# Editing a minibinder against a Clostridium MaoC family dehydratase

Our target is a MaoC family dehydratase from Clostridium.

Here is its sequence: MKININDMAYVNKEISEYDIDMFAKITGDYNKIHFNKEYSDKLIFKDRVAHGMLTASLISTVLGTKLPGEGCILLSINSKFIKPVYIGDKIKAIVRVKEIIYDSNKVIFETFCKNQQDCLVMTGEAVVKYRVK

And here is our starting minibinder: NEEQAEMQRSFVEAGRSNGSITDQQFRALMELVDRVAAGAEEAEALALLQANGFSEEAQRLLIELVRGYKSGLPNDANFGLVQGIRVLRRENQ

Computed backbone of the complex, before any changes:
Amino acid sequence: MKININDMAYVNKEISEYDIDMFAKITGDYNKIHFNKEYSDKLIFKDRVAHGMLTASLISTVLGTKLPGEGCILLSINSKFIKPVYIGDKIKAIVRVKEIIYDSNKVIFETFCKNQQDCLVMTGEAVVKYRVK
Amino acid sequence: NEEQAEMQRSFVEAGRSNGSITDQQFRALMELVDRVAAGAEEAEALALLQANGFSEEAQRLLIELVRGYKSGLPNDANFGLVQGIRVLRRENQ
Repeated sequence: MKININDMAYVNKEISEYDIDMFAKITGDYNKIHFNKEYSDKLIFKDRVAHGMLTASLISTVLGTKLPGEGCILLSINSKFIKPVYIGDKIKAIVRVKEIIYDSNKVIFETFCKNQQDCLVMTGEAVVKYRVK
Repeated sequence: NEEQAEMQRSFVEAGRSNGSITDQQFRALMELVDRVAAGAEEAEALALLQANGFSEEAQRLLIELVRGYKSGLPNDANFGLVQGIRVLRRENQ
């Protein structure tokens, strides 16, 4: 697999009420901020807030299916959550090759999620190992 | 247990306050949560739902509250309740 600095890939996902419900079913995270509009309003949010980790999980999709794609293993990920994500938001999850460490078969990616207004909602970094057998 | 029931009541409360469910549905669902926490079996829960006019689709989802509780799967129980409320919202519109 040929990977170059600044190579990029992305996926798009509209965040639905069902997605939030399913993520909670899988993870157990039923915090009121994700399920109660009135509770979220008390924290100055306009609606139910999607789990930040649901948004961040889309980075895994990009890495595993696009760049580097099949045969890689995610070693680490960090995420800073910048803006809330609400039901109906269309999220573009993006990775960009920042550094390639050839002697250990690792790639460091910059990661970003943007909403339908092209506003950054999440930023971070991911380290993957490629050509795993 | 009581922590699970309190969380489940909070979902029903949210459904009432955001207009997803009627007052009659609210009362029935609060009763359902209480009975399941007290050990109600599936037959009792279904009878309660049927007596209060819940659709077959709503019953199918809401019964997962009982099944998840009995199986020690609180995430599944919560999911069933939340999805049931979502179906009720759609049916009430």

Every structure and every change in binding we discuss is a computational prediction, and none has been confirmed by measurement.

## Round 1: N75H and F79M

The N75H, F79M variant is predicted to bind the target worse than the parent sequence. In the binder's helix 5, N75 hydrogen-bonds to the backbone of target K25, while F79 rests against target Y18, D21, M22 and K25. The variant cannot be placed reliably, so we can only infer that the small amide, the flat ring or both suit this surface. We keep the parent.

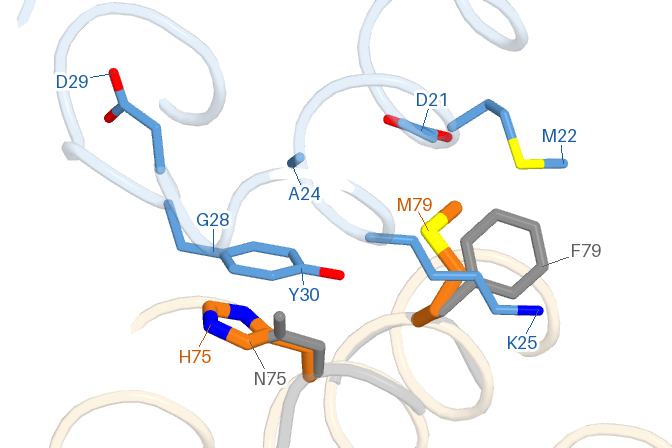
F79M and N75H laid onto the parent's pose, with old side chains gray, new ones orange and target residues, including D21, M22, K25 and Y30, blue. Throughout, dashed lines are the polar contacts of just the one model drawn; a bond that most other predictions lack is treated as absent in the text.

## Round 2: A14Q, D76Y and F79E

With A14Q, D76Y and F79E, predicted binding suffers. Binder A14, in helix 1, sits against target N36, and binder D76 grazes target K25. No trustworthy pose emerges afterward. Replacing the ring at 79 with a carboxylate beside target D21 could cause repulsion, though the other edits may share the blame. We discard all three.

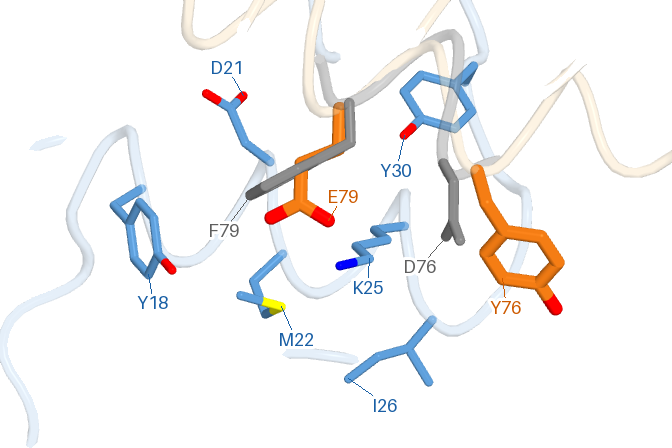
F79E and D76Y laid onto the parent's pose, near target Y18, D21, M22 and K25.

## Round 3: S17E and S71A

After S17E and S71A, the modelled complex stays about as strong as before. Binder S17 hydrogen-bonds to target E38, and glutamate replaces that bond with neighboring negative charges. You might expect a penalty, so its absence suggests a forgiving position. Binder residue 71, in helix 4, makes no lasting target contact either way. The parent stands.

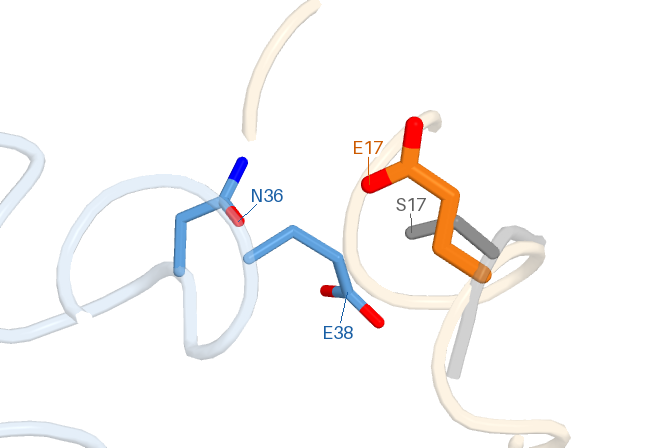
The binder's S17E edit beside target N36 and E38.

## Round 4: M7Q, Q8L and F11L

Applying M7Q, Q8L and F11L to helix 1 yields a tighter predicted binder. Binder M7 leans on target Y30, whereas Q7 only brushes it. Binder L11 keeps phenylalanine's contacts with target Y30 and F35, and position 8 stays off the interface.

Now notice what happens elsewhere. Binder N18 gains hydrogen bonds to the backbone of target F35 and K37 and settles against K37, while binder N75 loses its packing against target Y30. Perhaps a trimmer helix face seats better, but we cannot credit any one edit. This becomes the parent sequence.

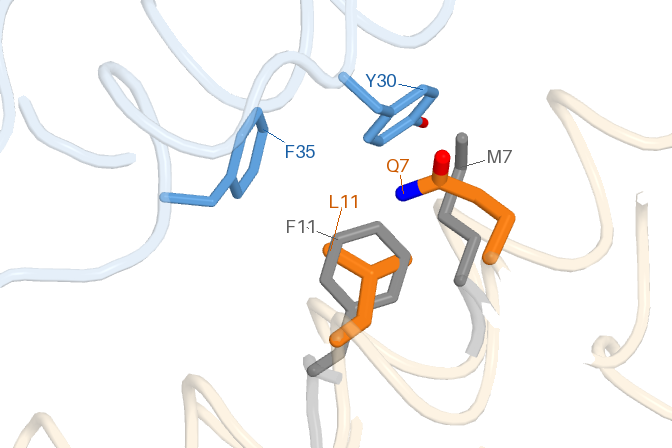
F11L and M7Q beside target Y30 and F35.

## Round 5: S20D and Q50R

Against this target, the S20D, Q50R variant is predicted to be a far better binder than the parent sequence. Yet neither position, 20 in a loop or 50 in helix 3, holds a target contact before or after. Binder R86 and R89 come near the similarly charged target R48, and R86 leaves target Y18. These contacts do not explain the gain. We carry both edits forward.

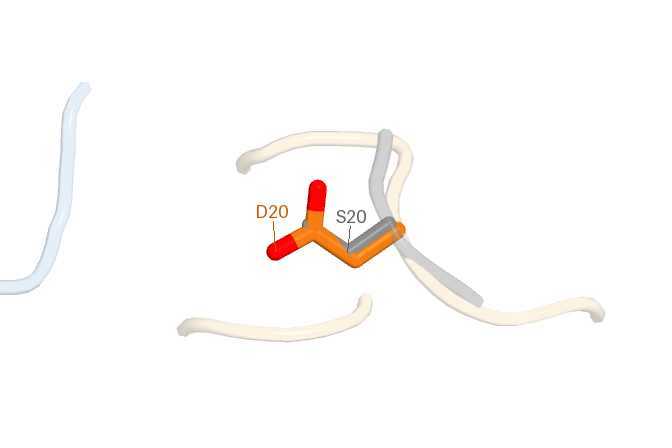
S20D, with no target residue close enough to draw.

## Round 6: N18D and R86Y

As for N18D and R86Y, computed binding suffers badly. Binder R86 forms salt bridges with target E17 and D21. Tyrosine hydrogen-bonds to target D21 and R48, but brings no charge. At binder position 18, aspartate keeps a bond to the target's K37 backbone and loses the one to F35, plausibly because it lacks asparagine's side-chain donor. Either loss could matter, and we keep neither edit.

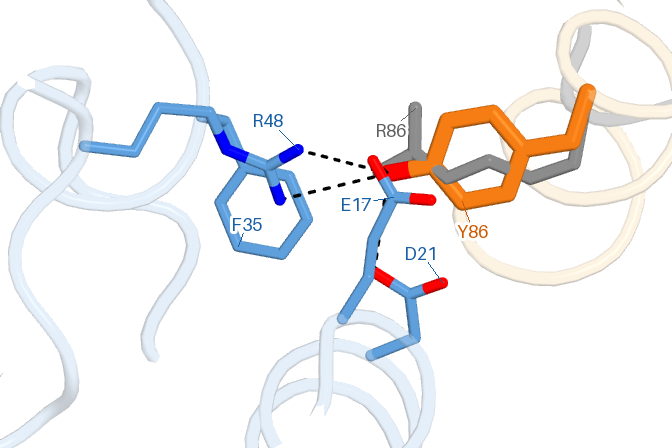
R86Y among target E17, D21, F35 and R48.

## Round 7: Q24R, Q59R and L73Q

With Q24R, Q59R and L73Q, the complex is predicted to hold much as before. These sites lie in the binder's helix 2, helix 4 and a loop. None engages the target in either form, which probably explains the tolerance. We stay with the parent.

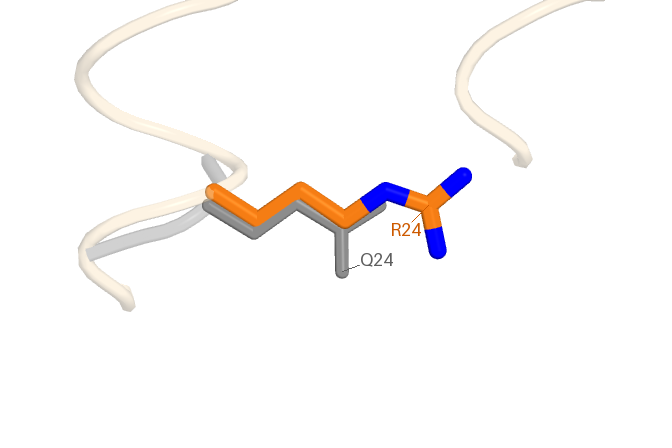
Q24R, with no target residue within drawing range.

## Round 8: Q7V, N18E and D76Y

Together, Q7V, N18E and D76Y yield a far looser predicted binder. Binder Q7 and D76 only skim target Y30 and K25, respectively, whereas N18 bonds to the target's backbone. That makes the longer, charged glutamate a reasonable suspect, but without a dependable pose it remains a guess. We set this variant aside.

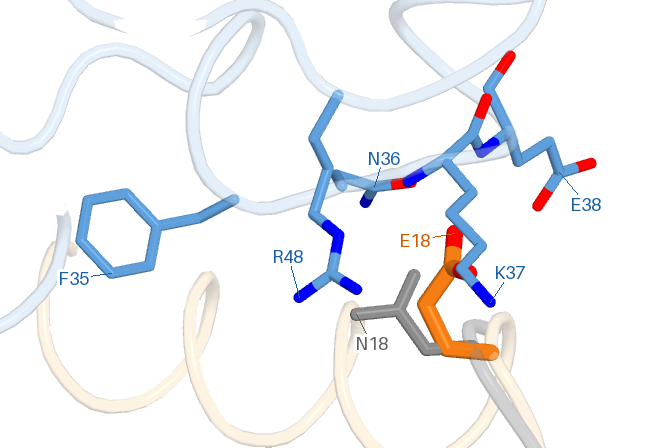
N18E laid onto the parent's pose, near target F35, N36, K37, E38 and R48.

## Round 9: S17H and R86H

The S17H, R86H variant is expected to be a worse binder than the parent sequence. Binder H17 trades the bond to target E38 for contact with N36 and a bond to the K37 backbone, while binder A14 loses touch with N36. Binder H86 hydrogen-bonds to target D21, but the salt bridges disappear. A mostly neutral histidine seems a poor substitute beside those acids. The parent remains.

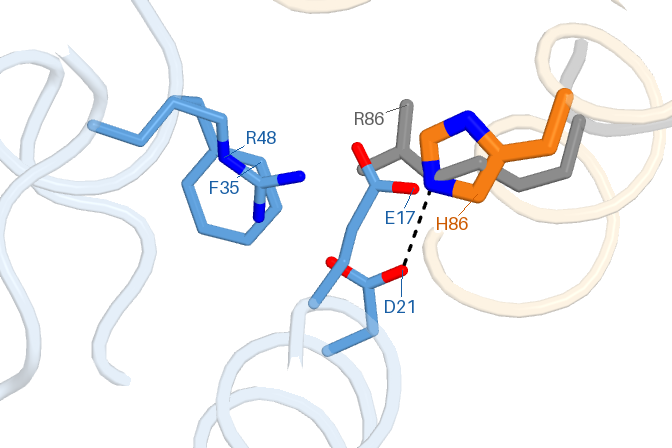
R86H among target E17, D21, F35 and R48.

## Round 10: L11K, A14G and F79Q

When we make L11K, A14G and F79Q, predicted binding falls sharply. There is no reliable new pose, so consider the old contacts. Lysine puts a charge against target Y30 and F35, glycine removes the methyl that meets target N36, and glutamine removes the ring beside target M22 and K25. Each could cost nonpolar packing, and glycine may also loosen the helix. None goes forward.

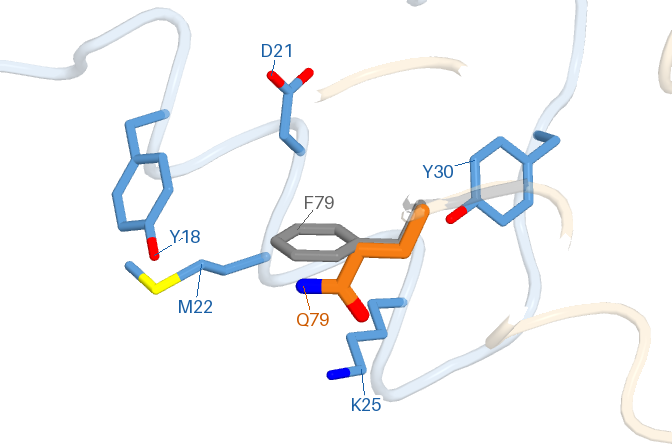
F79Q laid onto the parent's pose, near target Y18, D21, M22, K25 and Y30.

## Round 11: Q59R and L62F

Following Q59R and L62F, the complex keeps roughly its computed strength. Both sit in the binder's helix 4, without persistent target contact before or after. Added charge and bulk appear harmless here, but we keep the parent.

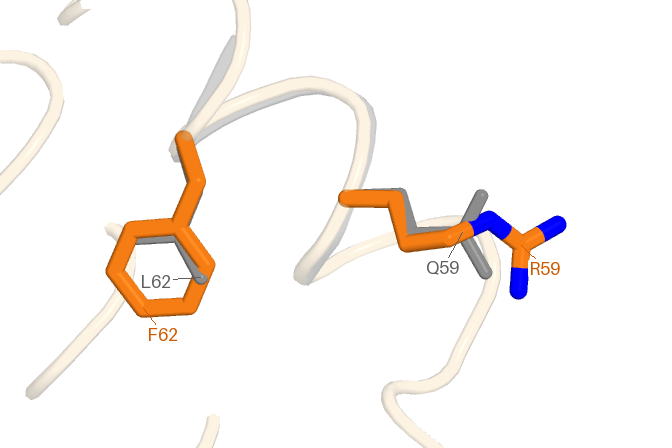
Q59R and L62F, with no target residue near enough to show.

## Round 12: Q7Y, A14Q and D76I

Q7Y, A14Q and D76I, applied to this binder, yield much looser predicted binding. Large hydrophobic groups replace residues that lightly touch target Y30 and K25, and glutamine replaces the small alanine against target N36. Crowding is conceivable, although the variant's placement is too uncertain to tell. We drop these edits.

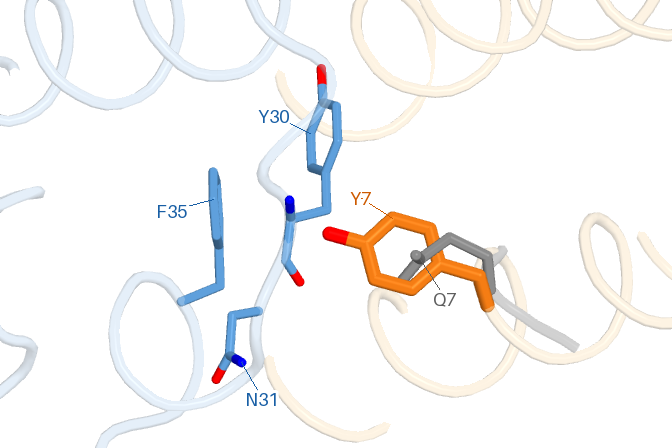
Q7Y laid onto the parent's pose, near target Y30, N31 and F35.

## Round 13: N18E, D76N and F79Y

The N18E, D76N, F79Y variant is modelled as a far worse binder than the parent sequence. Binder E18 loses the bond to target F35's backbone, just as aspartate does, and binder N76 still only grazes target K25. Binder Y79 keeps target D21 and K25 but loses M22. Even an added hydroxyl may disturb the ring's fit, though we cannot separate these effects. The parent stays.

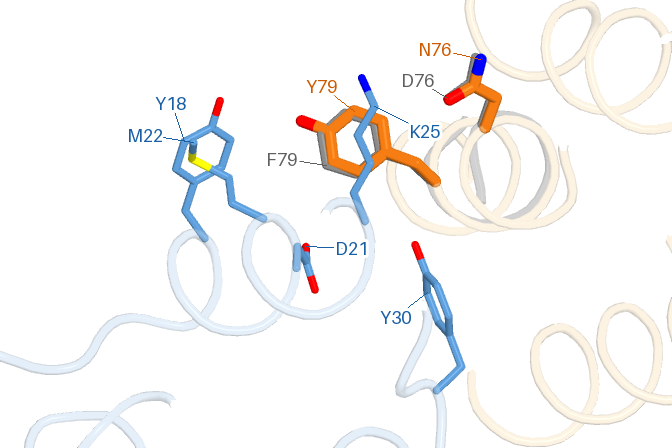
F79Y and D76N beside target Y18, D21, M22, K25 and Y30.

## Round 14: D76E, F79L and R86K

In the case of D76E, F79L and R86K, predicted binding suffers greatly. Binder E76 gains a salt bridge with target K25. However, binder L79 loses target D21 and the backbone hydrogen bond to target Y30, and binder K86 bridges to target D21 but no longer to E17. Binder Q83 also lets go of target Y18 and D21. Preserving charge and hydrophobicity is apparently not enough, so we retain the parent.

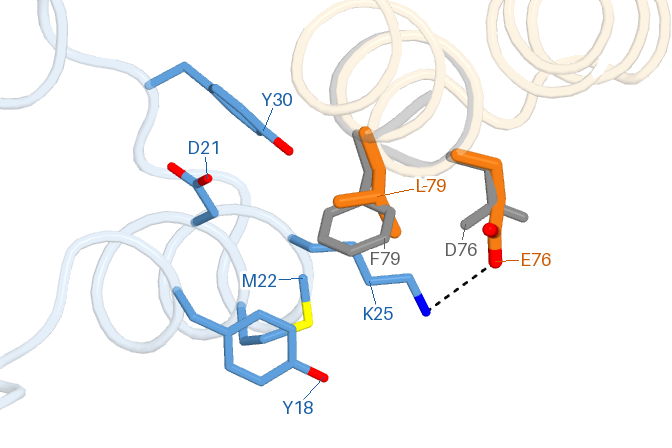
F79L and D76E beside target Y18, D21, M22, K25 and Y30.

## Round 15: S10F, L48I and Q83M

Owing to S10F, L48I and Q83M, the modelled complex weakens greatly. Binder S10 hardly reaches target K32, while F10 lies against K32, F35 and N36. Binder M83 still meets target Y18 but cannot make glutamine's hydrogen bond to target D21. Position 48 of the binder stays out of contact. The lost bond may outweigh the added packing, or the new ring may itself fit poorly. We keep none of these.

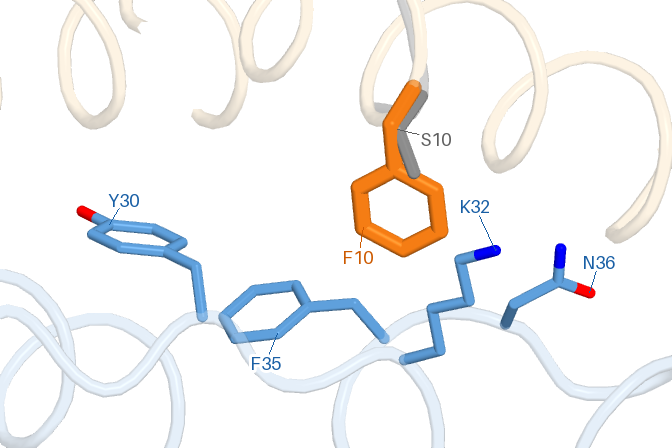
S10F beside target Y30, K32, F35 and N36.

## Round 16: N18E and R86Q

Introducing N18E and R86Q yields a binder predicted to be far looser. We remove both the amide that bonds to the target's F35 and K37 backbone and the charge that pairs with its E17 and D21. Those are plausible causes, but no credible pose lets us check. The parent is unchanged.

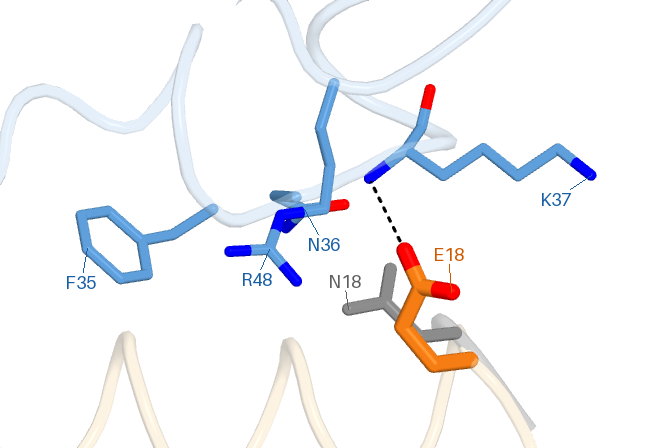
N18E near target F35, N36, K37 and R48.

## Round 17: Q7K and N75I

The Q7K, N75I variant is predicted to bind far worse than the parent sequence. Binder K7 loses glutamine's faint contact with target Y30. Binder I75 touches target K25 and G28, but its hydrocarbon side chain cannot bond to K25's backbone. Nearby, binder F79 loses target D21 and binder Q83 loses target Y18, suggesting that N75 helps position helix 5. We leave both edits behind.

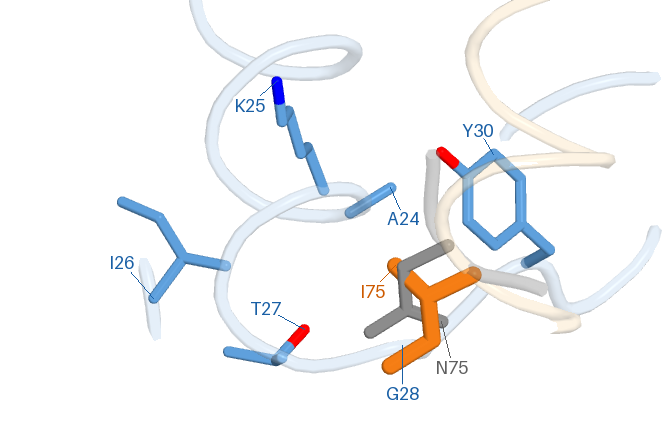
N75I beside target A24, K25, I26, T27, G28 and Y30.

## Round 18: S17E, E57A and V82L

With S17E, E57A and V82L, predicted binding is essentially unaffected. Binder L82 covers target D21 and F35, as valine does. The binder's new E17 loses serine's bond to target E38 but gains one to target N36, perhaps offsetting repulsion from E38. Binder position 57, in helix 4, remains off the interface. Again we keep the parent.

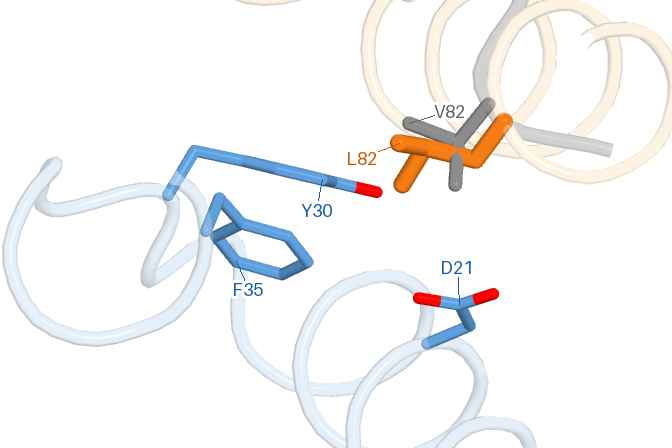
V82L beside target D21, Y30 and F35.

## What this target wants

Our best design comes from round 5. It carries M7Q, Q8L, F11L, S20D and Q50R, and is predicted to bind far better than the start, with a confidently modelled interface.

Here is its sequence: NEEQAEQLRSLVEAGRSNGDITDQQFRALMELVDRVAAGAEEAEALALLRANGFSEEAQRLLIELVRGYKSGLPNDANFGLVQGIRVLRRENQ

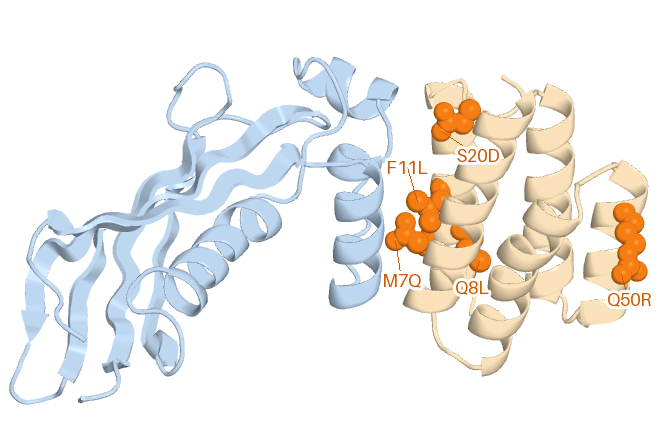
The whole final complex, with the target pale blue, the binder pale orange and side chains that differ from the start as orange spheres.

So what should you take away? Edits always come in groups here, so lessons about single positions are inferences. The predictions favor keeping D20 and R50 together, for reasons the contacts do not reveal, but helices 1 and 5 carry the interface.

On helix 5, they favor N75's amide at the target's K25 backbone, F79's plain aromatic ring against target D21, M22 and K25, and Q83's donor for target D21. They favor arginine at 86 for target E17 and D21, with binder R89 also pairing with E17. Position 82 accepts valine or leucine.

On helix 1, they favor a hydrophobic residue at 11 against target Y30 and F35, a small alanine at 14 against target N36, and asparagine at 18 for the target's F35 and K37 backbone. Position 17 accepts serine or glutamate.

Finally, the predictions steer us away from acids at binder position 18, from replacing F79 or R86 even with close relatives, and from trading the hydrogen bonds of N75 or Q83 for hydrophobic contact.